# Side-chain choices in a minibinder for an Arcobacter lipolytic protein

The target is a lipolytic protein from Arcobacter.

Target sequence: MKNNIDIIMLGDSLIARGEWDTLLYPKKVINLGHDGDTTKDVLSRLDLATEVHAQCIYLMIGINDMNSYKSLDKIFENYVEILKELEKSSSKVIVQSILYTQMNSFNKKVKELNIKLQEYCTNNDLTYIDLNKALSQDEALLSSFTTDGLHLNTKAYIAWARELRNYF

Starting binder: RSLFGQAEDLFEELSDIIMNDPGNRERAAEIKVEGLRVLAQYDREHPGEKQYAKLIPMIRRTFENAEKMLDQ

This is the structural model for those sequences.
Amino acid sequence: MKNNIDIIMLGDSLIARGEWDTLLYPKKVINLGHDGDTTKDVLSRLDLATEVHAQCIYLMIGINDMNSYKSLDKIFENYVEILKELEKSSSKVIVQSILYTQMNSFNKKVKELNIKLQEYCTNNDLTYIDLNKALSQDEALLSSFTTDGLHLNTKAYIAWARELRNYF
Amino acid sequence: RSLFGQAEDLFEELSDIIMNDPGNRERAAEIKVEGLRVLAQYDREHPGEKQYAKLIPMIRRTFENAEKMLDQ
């Protein structure tokens, strides 16, 4: 009765605020972004993603962890647990780099965590998409792509979607 | 050093204490007081400015919860 779902977009407000059906047309997309989520929050709701049996799950999470009480090692452990749970499903799991912001101290943590994530993906044969090549300069989110230092404008989402299309 | 830069430096020091020196509760408490004061001054001097509008509340919550963070 229901058509197959091509893509689940899983993450926080950056995911939630994307109009992915339009941006990724003609892919059929379910948006499982939720404002303010940390890695722990996403971990608590993975069944929503895995029960869909979508072809792919695109994950981006971690920026809300940067002001948290957790070490980078703990954040990474949560991330690995998310990936291991998602890999139990039939969906192909695709990791997107955490985006830089306009705050340098967050960006130092983002860089370190993205290095760990890329290494994990390489070692575990998972697809890793580095979005920061398209959305950032000098290890910071382009100011022309944001109005509040973190959230993205329409121009940024178009650039993000263009990068994702390279992996279809 | 700009006010946002001062807040950023304090946030980095607090994060280092939480991760690497959680017994240093006295310095963390000093950072909390100073960080919240700097952010309040930023808000007074930059009414309506949007450049860091999402980032400041994230940092403020860390300062506000410094003691809880050390307890973990």

Every structure and outcome here is a computer prediction, and none comes from a laboratory measurement.

## The third helix and the loop before it

What does M58T do, given that the binder's Met58 lies against the target's Asn67, Phe106 and Leu150 and makes a backbone hydrogen bond to Asn67?

The mutant ranks worse than the start, which remains the working design. It has no reliably predicted position on the target. Threonine is probably too short and polar to cover the surface that methionine reaches.

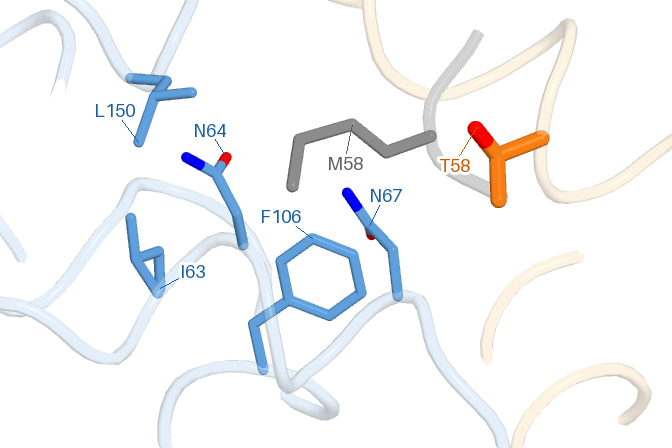
M58T, with the old side chain in gray, the new one in orange, and target residues including Asn67, Phe106 and Leu150 in blue. Dashes in these pictures mark polar contacts in a single prediction; some don't hold up in repeat predictions, and the text doesn't count them.

The binder's Leu55 sits among the target's Gln102, Met103, Phe106, Gly149 and Leu150. How does L55M fare?

Computed binding goes down, and the complex becomes too uncertain to read contacts from. Both side chains are hydrophobic, so shape may matter here: methionine is unbranched and more flexible, and may fill the space less firmly.

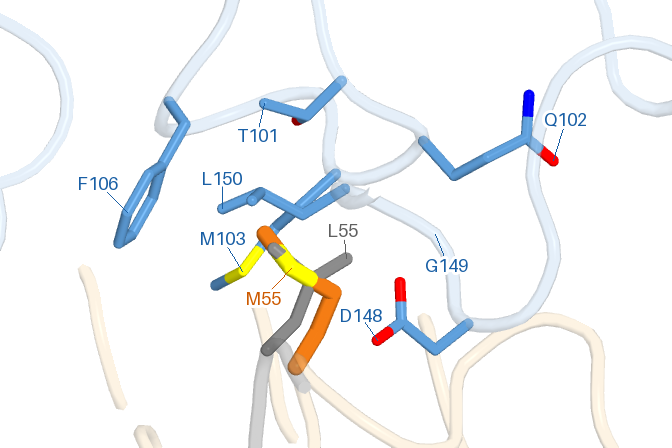
L55M among target residues including Met103, Phe106 and Leu150.

What about Y52R, in the binder's loop, where Tyr52 rests on the target's Gln102?

It ranks worse, with no dependable placement on the target. A flat ring can lie against a glutamine side chain, and a mobile, charged arginine may be a poor substitute for that surface.

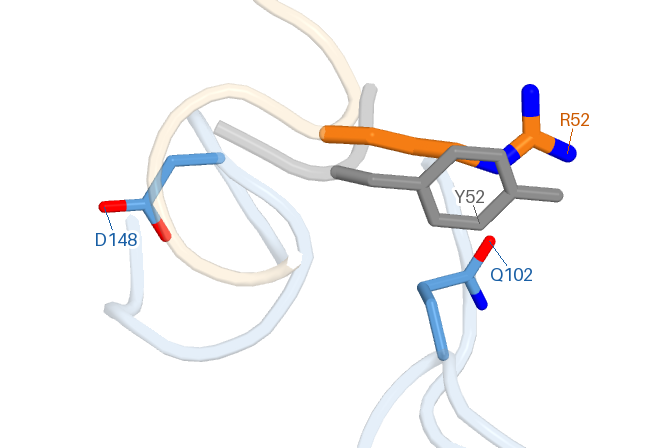
Y52R beside the target's Gln102 and Asp148.

## The two contacting helices

In the binder's first helix, Glu12 touches the target's Ser105 and forms a salt bridge with its Lys108. What follows from E12F?

Computed binding drops, and the prediction leaves the binder's position in doubt. Phenylalanine cannot form a salt bridge, so the likely cost is the lost charge pair, along with a bulky nonpolar ring in polar surroundings.

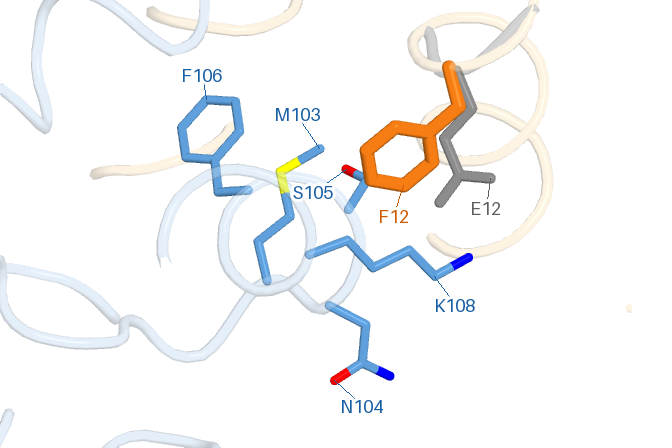
E12F laid onto the working design's pose, near the target's Ser105 and Lys108.

How does F11Y affect the binder's Phe11, which leans on the target's Asn67, Met103 and Phe106?

The ranking hardly moves, and the working design keeps phenylalanine. Tyr11 hydrogen-bonds to Asn67 and touches Met103, Ser105 and Phe106 on the target. Losses elsewhere may offset the new bond: the binder's Phe4 leaves Met103, its Met58 leaves Leu150, and its Thr62 no longer bonds to the Asn67 backbone.

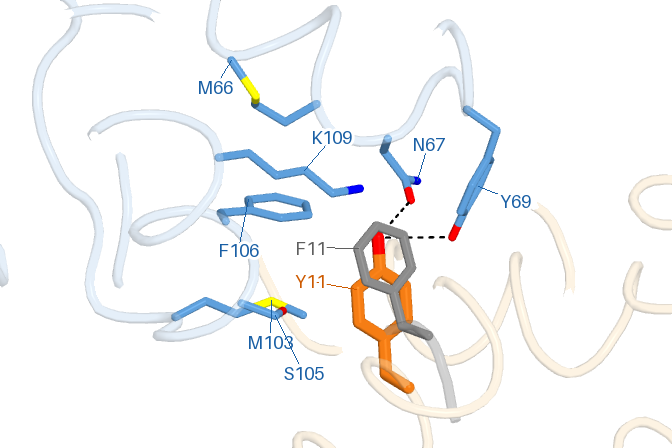
F11Y with target residues including Asn67, Met103, Ser105 and Phe106.

What happens when M58H replaces the binder's methionine next to the target's Asn67, Phe106 and Leu150?

This mutant ranks worse and yields no trustworthy complex. Histidine offers more bulk than threonine, but its rigid, polar ring probably cannot follow this partly hydrophobic surface as methionine does.

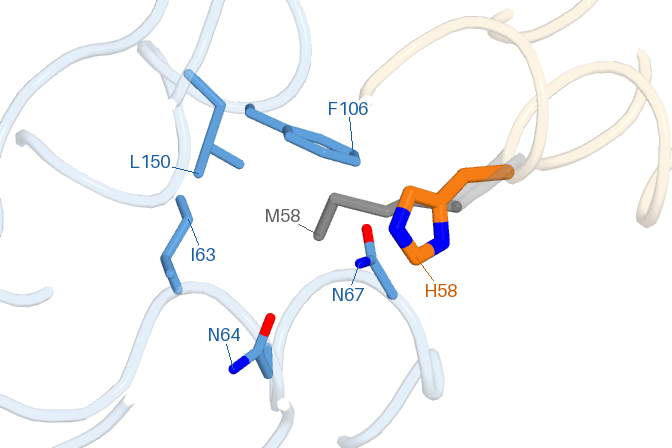
M58H near the target's Asn67, Phe106 and Leu150.

L55N puts an amide where the binder's leucine meets the target's Met103, Phe106, Leu150 and their neighbors. Which way does the prediction go?

Computed binding goes down, with no clear arrangement of the two proteins. Asparagine is close to leucine in size, which suggests that the trouble is polarity: burying an amide without hydrogen-bond partners is costly.

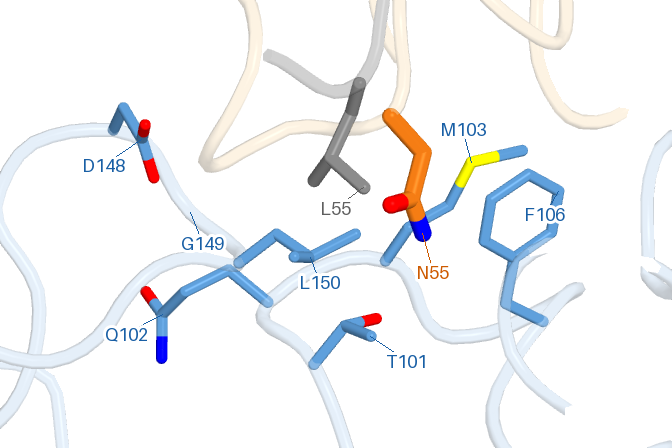
L55N laid onto the working design's pose, near the target's Met103, Phe106 and Leu150.

The binder's Glu8 touches the target's Met103 and Asn104 and hydrogen-bonds to the backbone of Asn104 and Ser105. What does E8Q change?

The mutant ranks worse, and its contacts cannot be assigned reliably. Glutamine keeps the length but loses the charge, so the target's backbone NH groups probably prefer a carboxylate to a neutral amide.

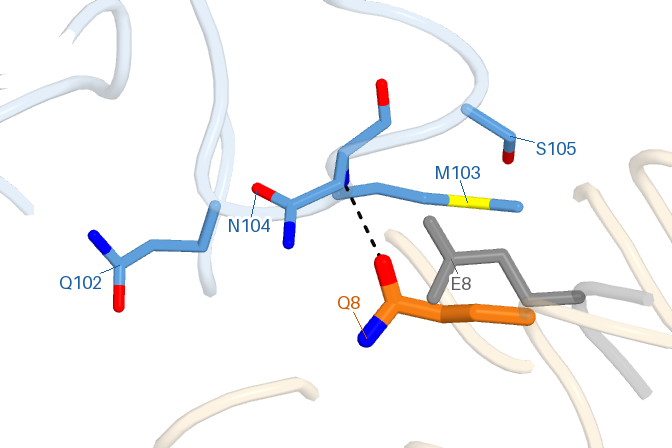
E8Q alongside the target's Gln102, Met103, Asn104 and Ser105.

## The target's loops around Asp148, Gln102 and Tyr69

What comes of K54F, where the binder's Lys54 lies along the target's Asp148, Leu150 and His151 and shares a backbone hydrogen bond with Asp148?

Computed binding goes up sharply, and K54F enters the working design. Phe54 keeps the same neighbors and backbone bond, and its ring may cover Leu150 and His151 better than a flexible, charged lysine.

Elsewhere, the binder's Glu8 gains a hydrogen bond to the target's Ser105, and its Met58 reaches the target's Met103. The binder's Phe4 loses touch with Met103, and its Leu55 with the target's Phe106 and Leu150.

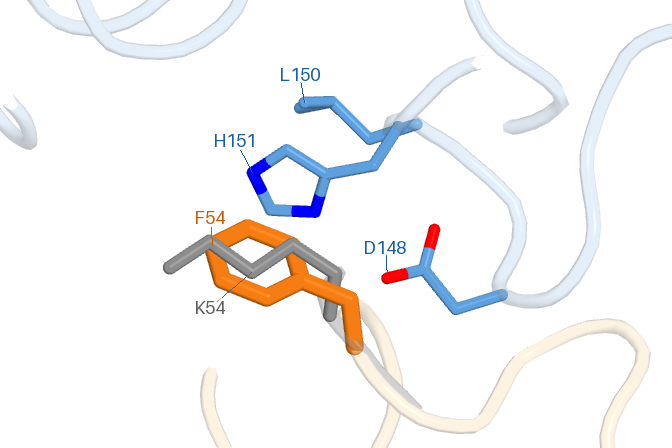
K54F against the target's Asp148, Leu150 and His151.

With Phe54 in place, how does Y52H fare, exchanging the binder's tyrosine on the target's Gln102 for a smaller ring?

It ranks far worse than the working design, and no convincing complex emerges. Taken with the arginine mutant, this suggests that the position needs tyrosine's broad ring or its hydroxyl, though the Gln102 contact alone does not explain so large a drop.

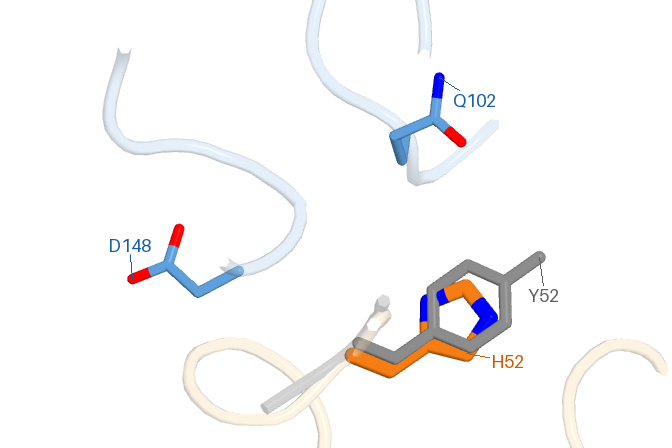
Y52H next to the target's Gln102 and Asp148.

F54Y adds a hydroxyl to the binder ring that covers the target's Asp148, Leu150 and His151. What is the effect?

Computed binding is essentially unchanged, so Phe54 stays. Tyr54 keeps those contacts and the backbone bond, while the binder's Thr62 gains a hydrogen bond to the target's Tyr69. The shared aromatic ring seems to be what counts.

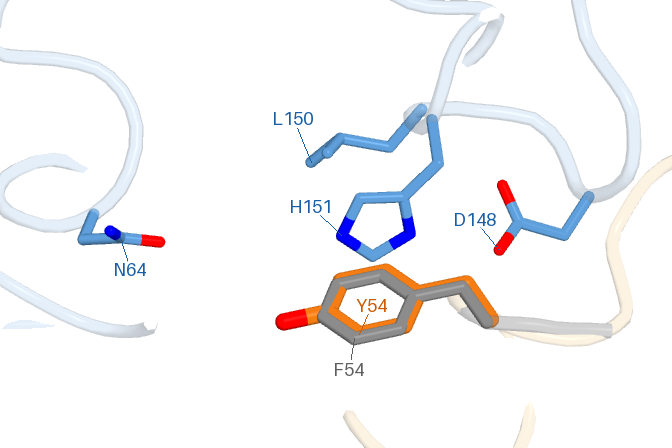
F54Y with the target's Asn64, Asp148, Leo150 and His151.

In the working design, the binder's Met19 rests against the target's Tyr69. Where does M19E land?

It ranks far worse, leaving the binding geometry unresolved. Methionine suits the face of an aromatic ring, whereas glutamate would presumably have to shed water there with little in return.

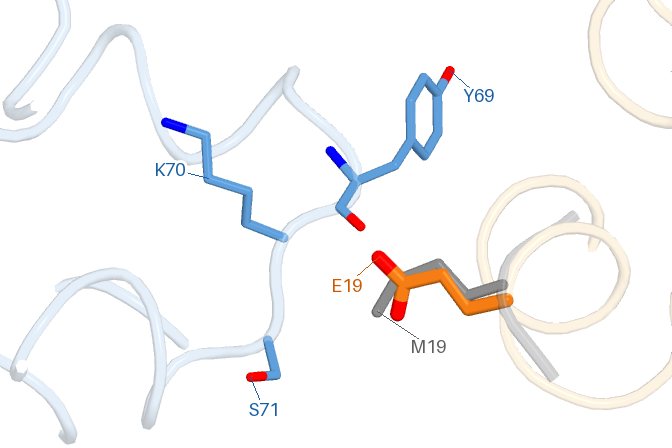
M19E laid onto the working design's pose, by the target's Tyr69, Lys70 and Ser71.

And A53Y, where the binder's Ala53 touches the target's Asp148 and hydrogen-bonds to it backbone to backbone?

Computed binding falls steeply, and the binder cannot be placed with any assurance. The backbone bond holds the chains close together, so a large tyrosine may crowd the target's loop or disturb the start of the binder's third helix.

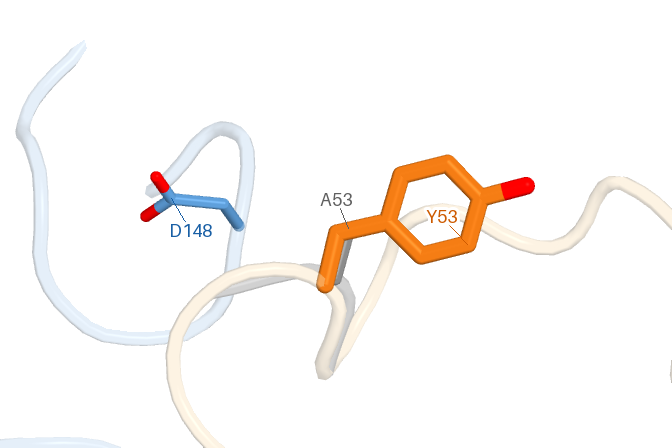
A53Y beside the target's Asp148.

## The surface around the target's Met103

The binder's Leu55 now touches the target's Gln102, Met103 and Gly149. What does L55F bring?

The mutant ranks better and becomes the working design. Phe55 keeps Met103 and Gly149, gives up Gln102, and reaches the target's Thr101, Phe106 and Leu150. The binder's Phe4 also returns to Met103, and its Gln51 settles against Gln102. A large, rigid, nonpolar ring probably fills this hollow more completely than leucine, methionine or asparagine.

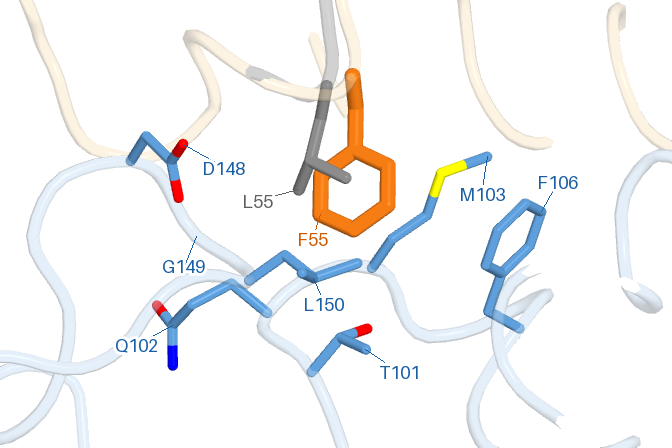
L55F among target residues including Thr101, Met103, Phe106, Gly149 and Leu150.

How does M58V compare, now that the binder's Met58 spans the target's Asn67, Met103 and Phe106?

Computed binding goes down, so methionine stays. Val58 touches only Asn67, and the binder's Gln51 loses its packing against the target's Gln102. Valine is nonpolar but apparently too short. Together with threonine and histidine, it points to a need for both reach and a pliable hydrophobic chain.

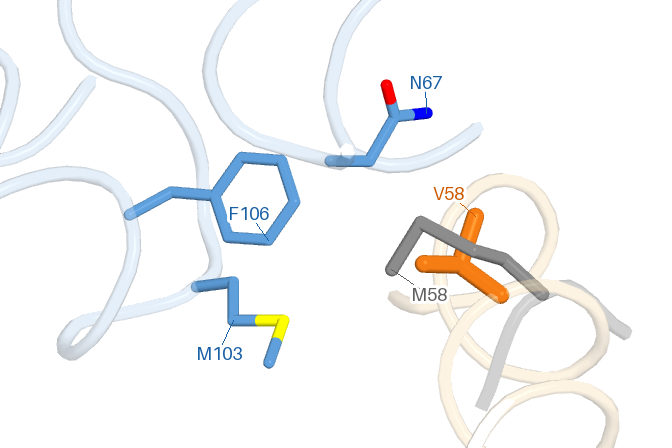
M58V facing the target's Asn67, Met103 and Phe106.

The binder's Glu8 lies against the target's Met103, Asn104 and Ser105, with hydrogen bonds to the backbone of the last two and to the serine side chain. What happens when E8D shortens it?

Computed binding goes up, and E8D joins the working design. Asp8 keeps those hydrogen bonds and still rests on Met103 and Ser105, though no longer on Asn104. Packing is also lost between the binder's Gln51 and the target's Gln102, and between its Ala53 and the target's Asp148.

No added contact explains the gain. Aspartate retains the charge that glutamine lacks, and may hold it in place with less flexibility to give up.

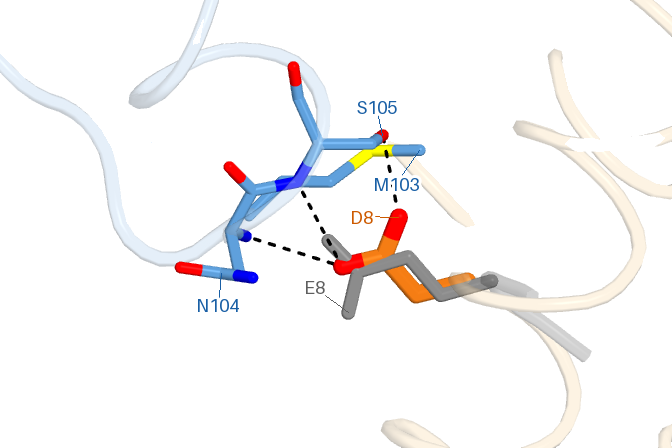
E8D at the target's Met103, Asn104 and Ser105.

What does I59M do where the binder's Ile59 meets the target's Met103?

The mutant ranks about level with the working design, which keeps isoleucine. Met59 still touches Met103, while the binder's Ser15 and Ala53 pick up contacts with the target's Tyr69 and Asp148, respectively. Either hydrophobic side chain seems adequate here.

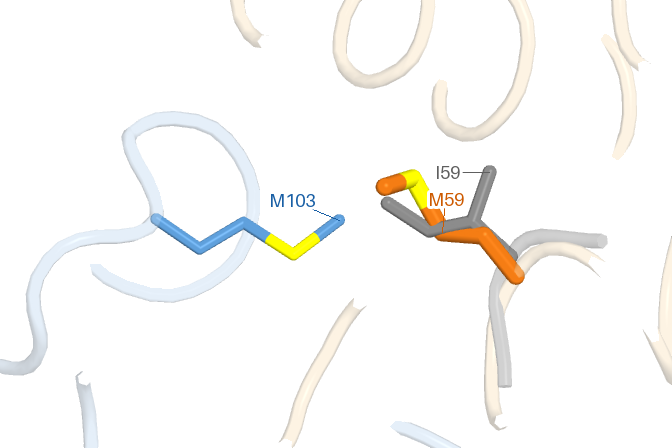
I59M next to the target's Met103.

## The interface as a whole

The best design overall carries E8D+K54F+L55F. It ranks far better than the start, and its interface is predicted with confidence.

Final binder: RSLFGQADDLFEELSDIIMNDPGNRERAAEIKVEGLRVLAQYDREHPGEKQYAFFIPMIRRTFENAEKMLDQ

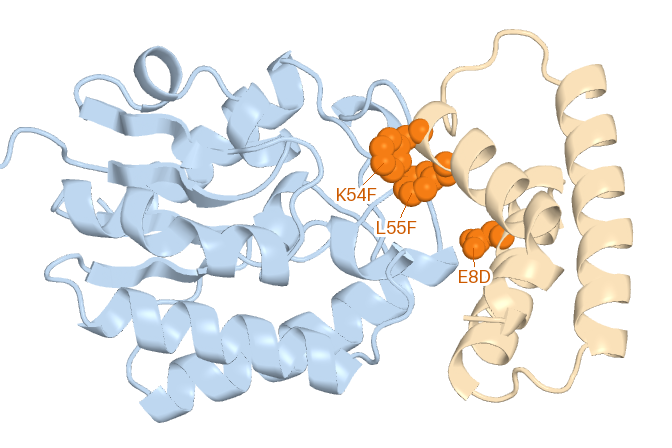
The final complex, with the target in pale blue, the binder in pale orange, and the side chains that differ from the start as orange spheres.

What does this target want from a binder?

The predictions favor hydrophobic cover over the target's Met103, Phe106 and Leu150. On the binder, that means phenylalanine or tyrosine at position 54, phenylalanine at 55 and a long, flexible methionine at 58. There is some freedom nearby, with phenylalanine or tyrosine at 11 and isoleucine or methionine at 59.

Around this core, they favor acids at binder positions 8 and 12: preferably aspartate at 8, facing the backbone of the target's Asn104 and Ser105, and glutamate at 12, paired with its Lys108. They also favor keeping the binder's Met19 on the target's Tyr69, its Tyr52 on the target's Gln102, and its small Ala53 where the two backbones meet.

The changes they disfavor in the binder are removing either acid's charge, adding bulk at 53, putting an acid at 19, and replacing Tyr52 with arginine or histidine. In the core, they argue against a polar or very flexible side chain at 55 and a short or polar one at 58.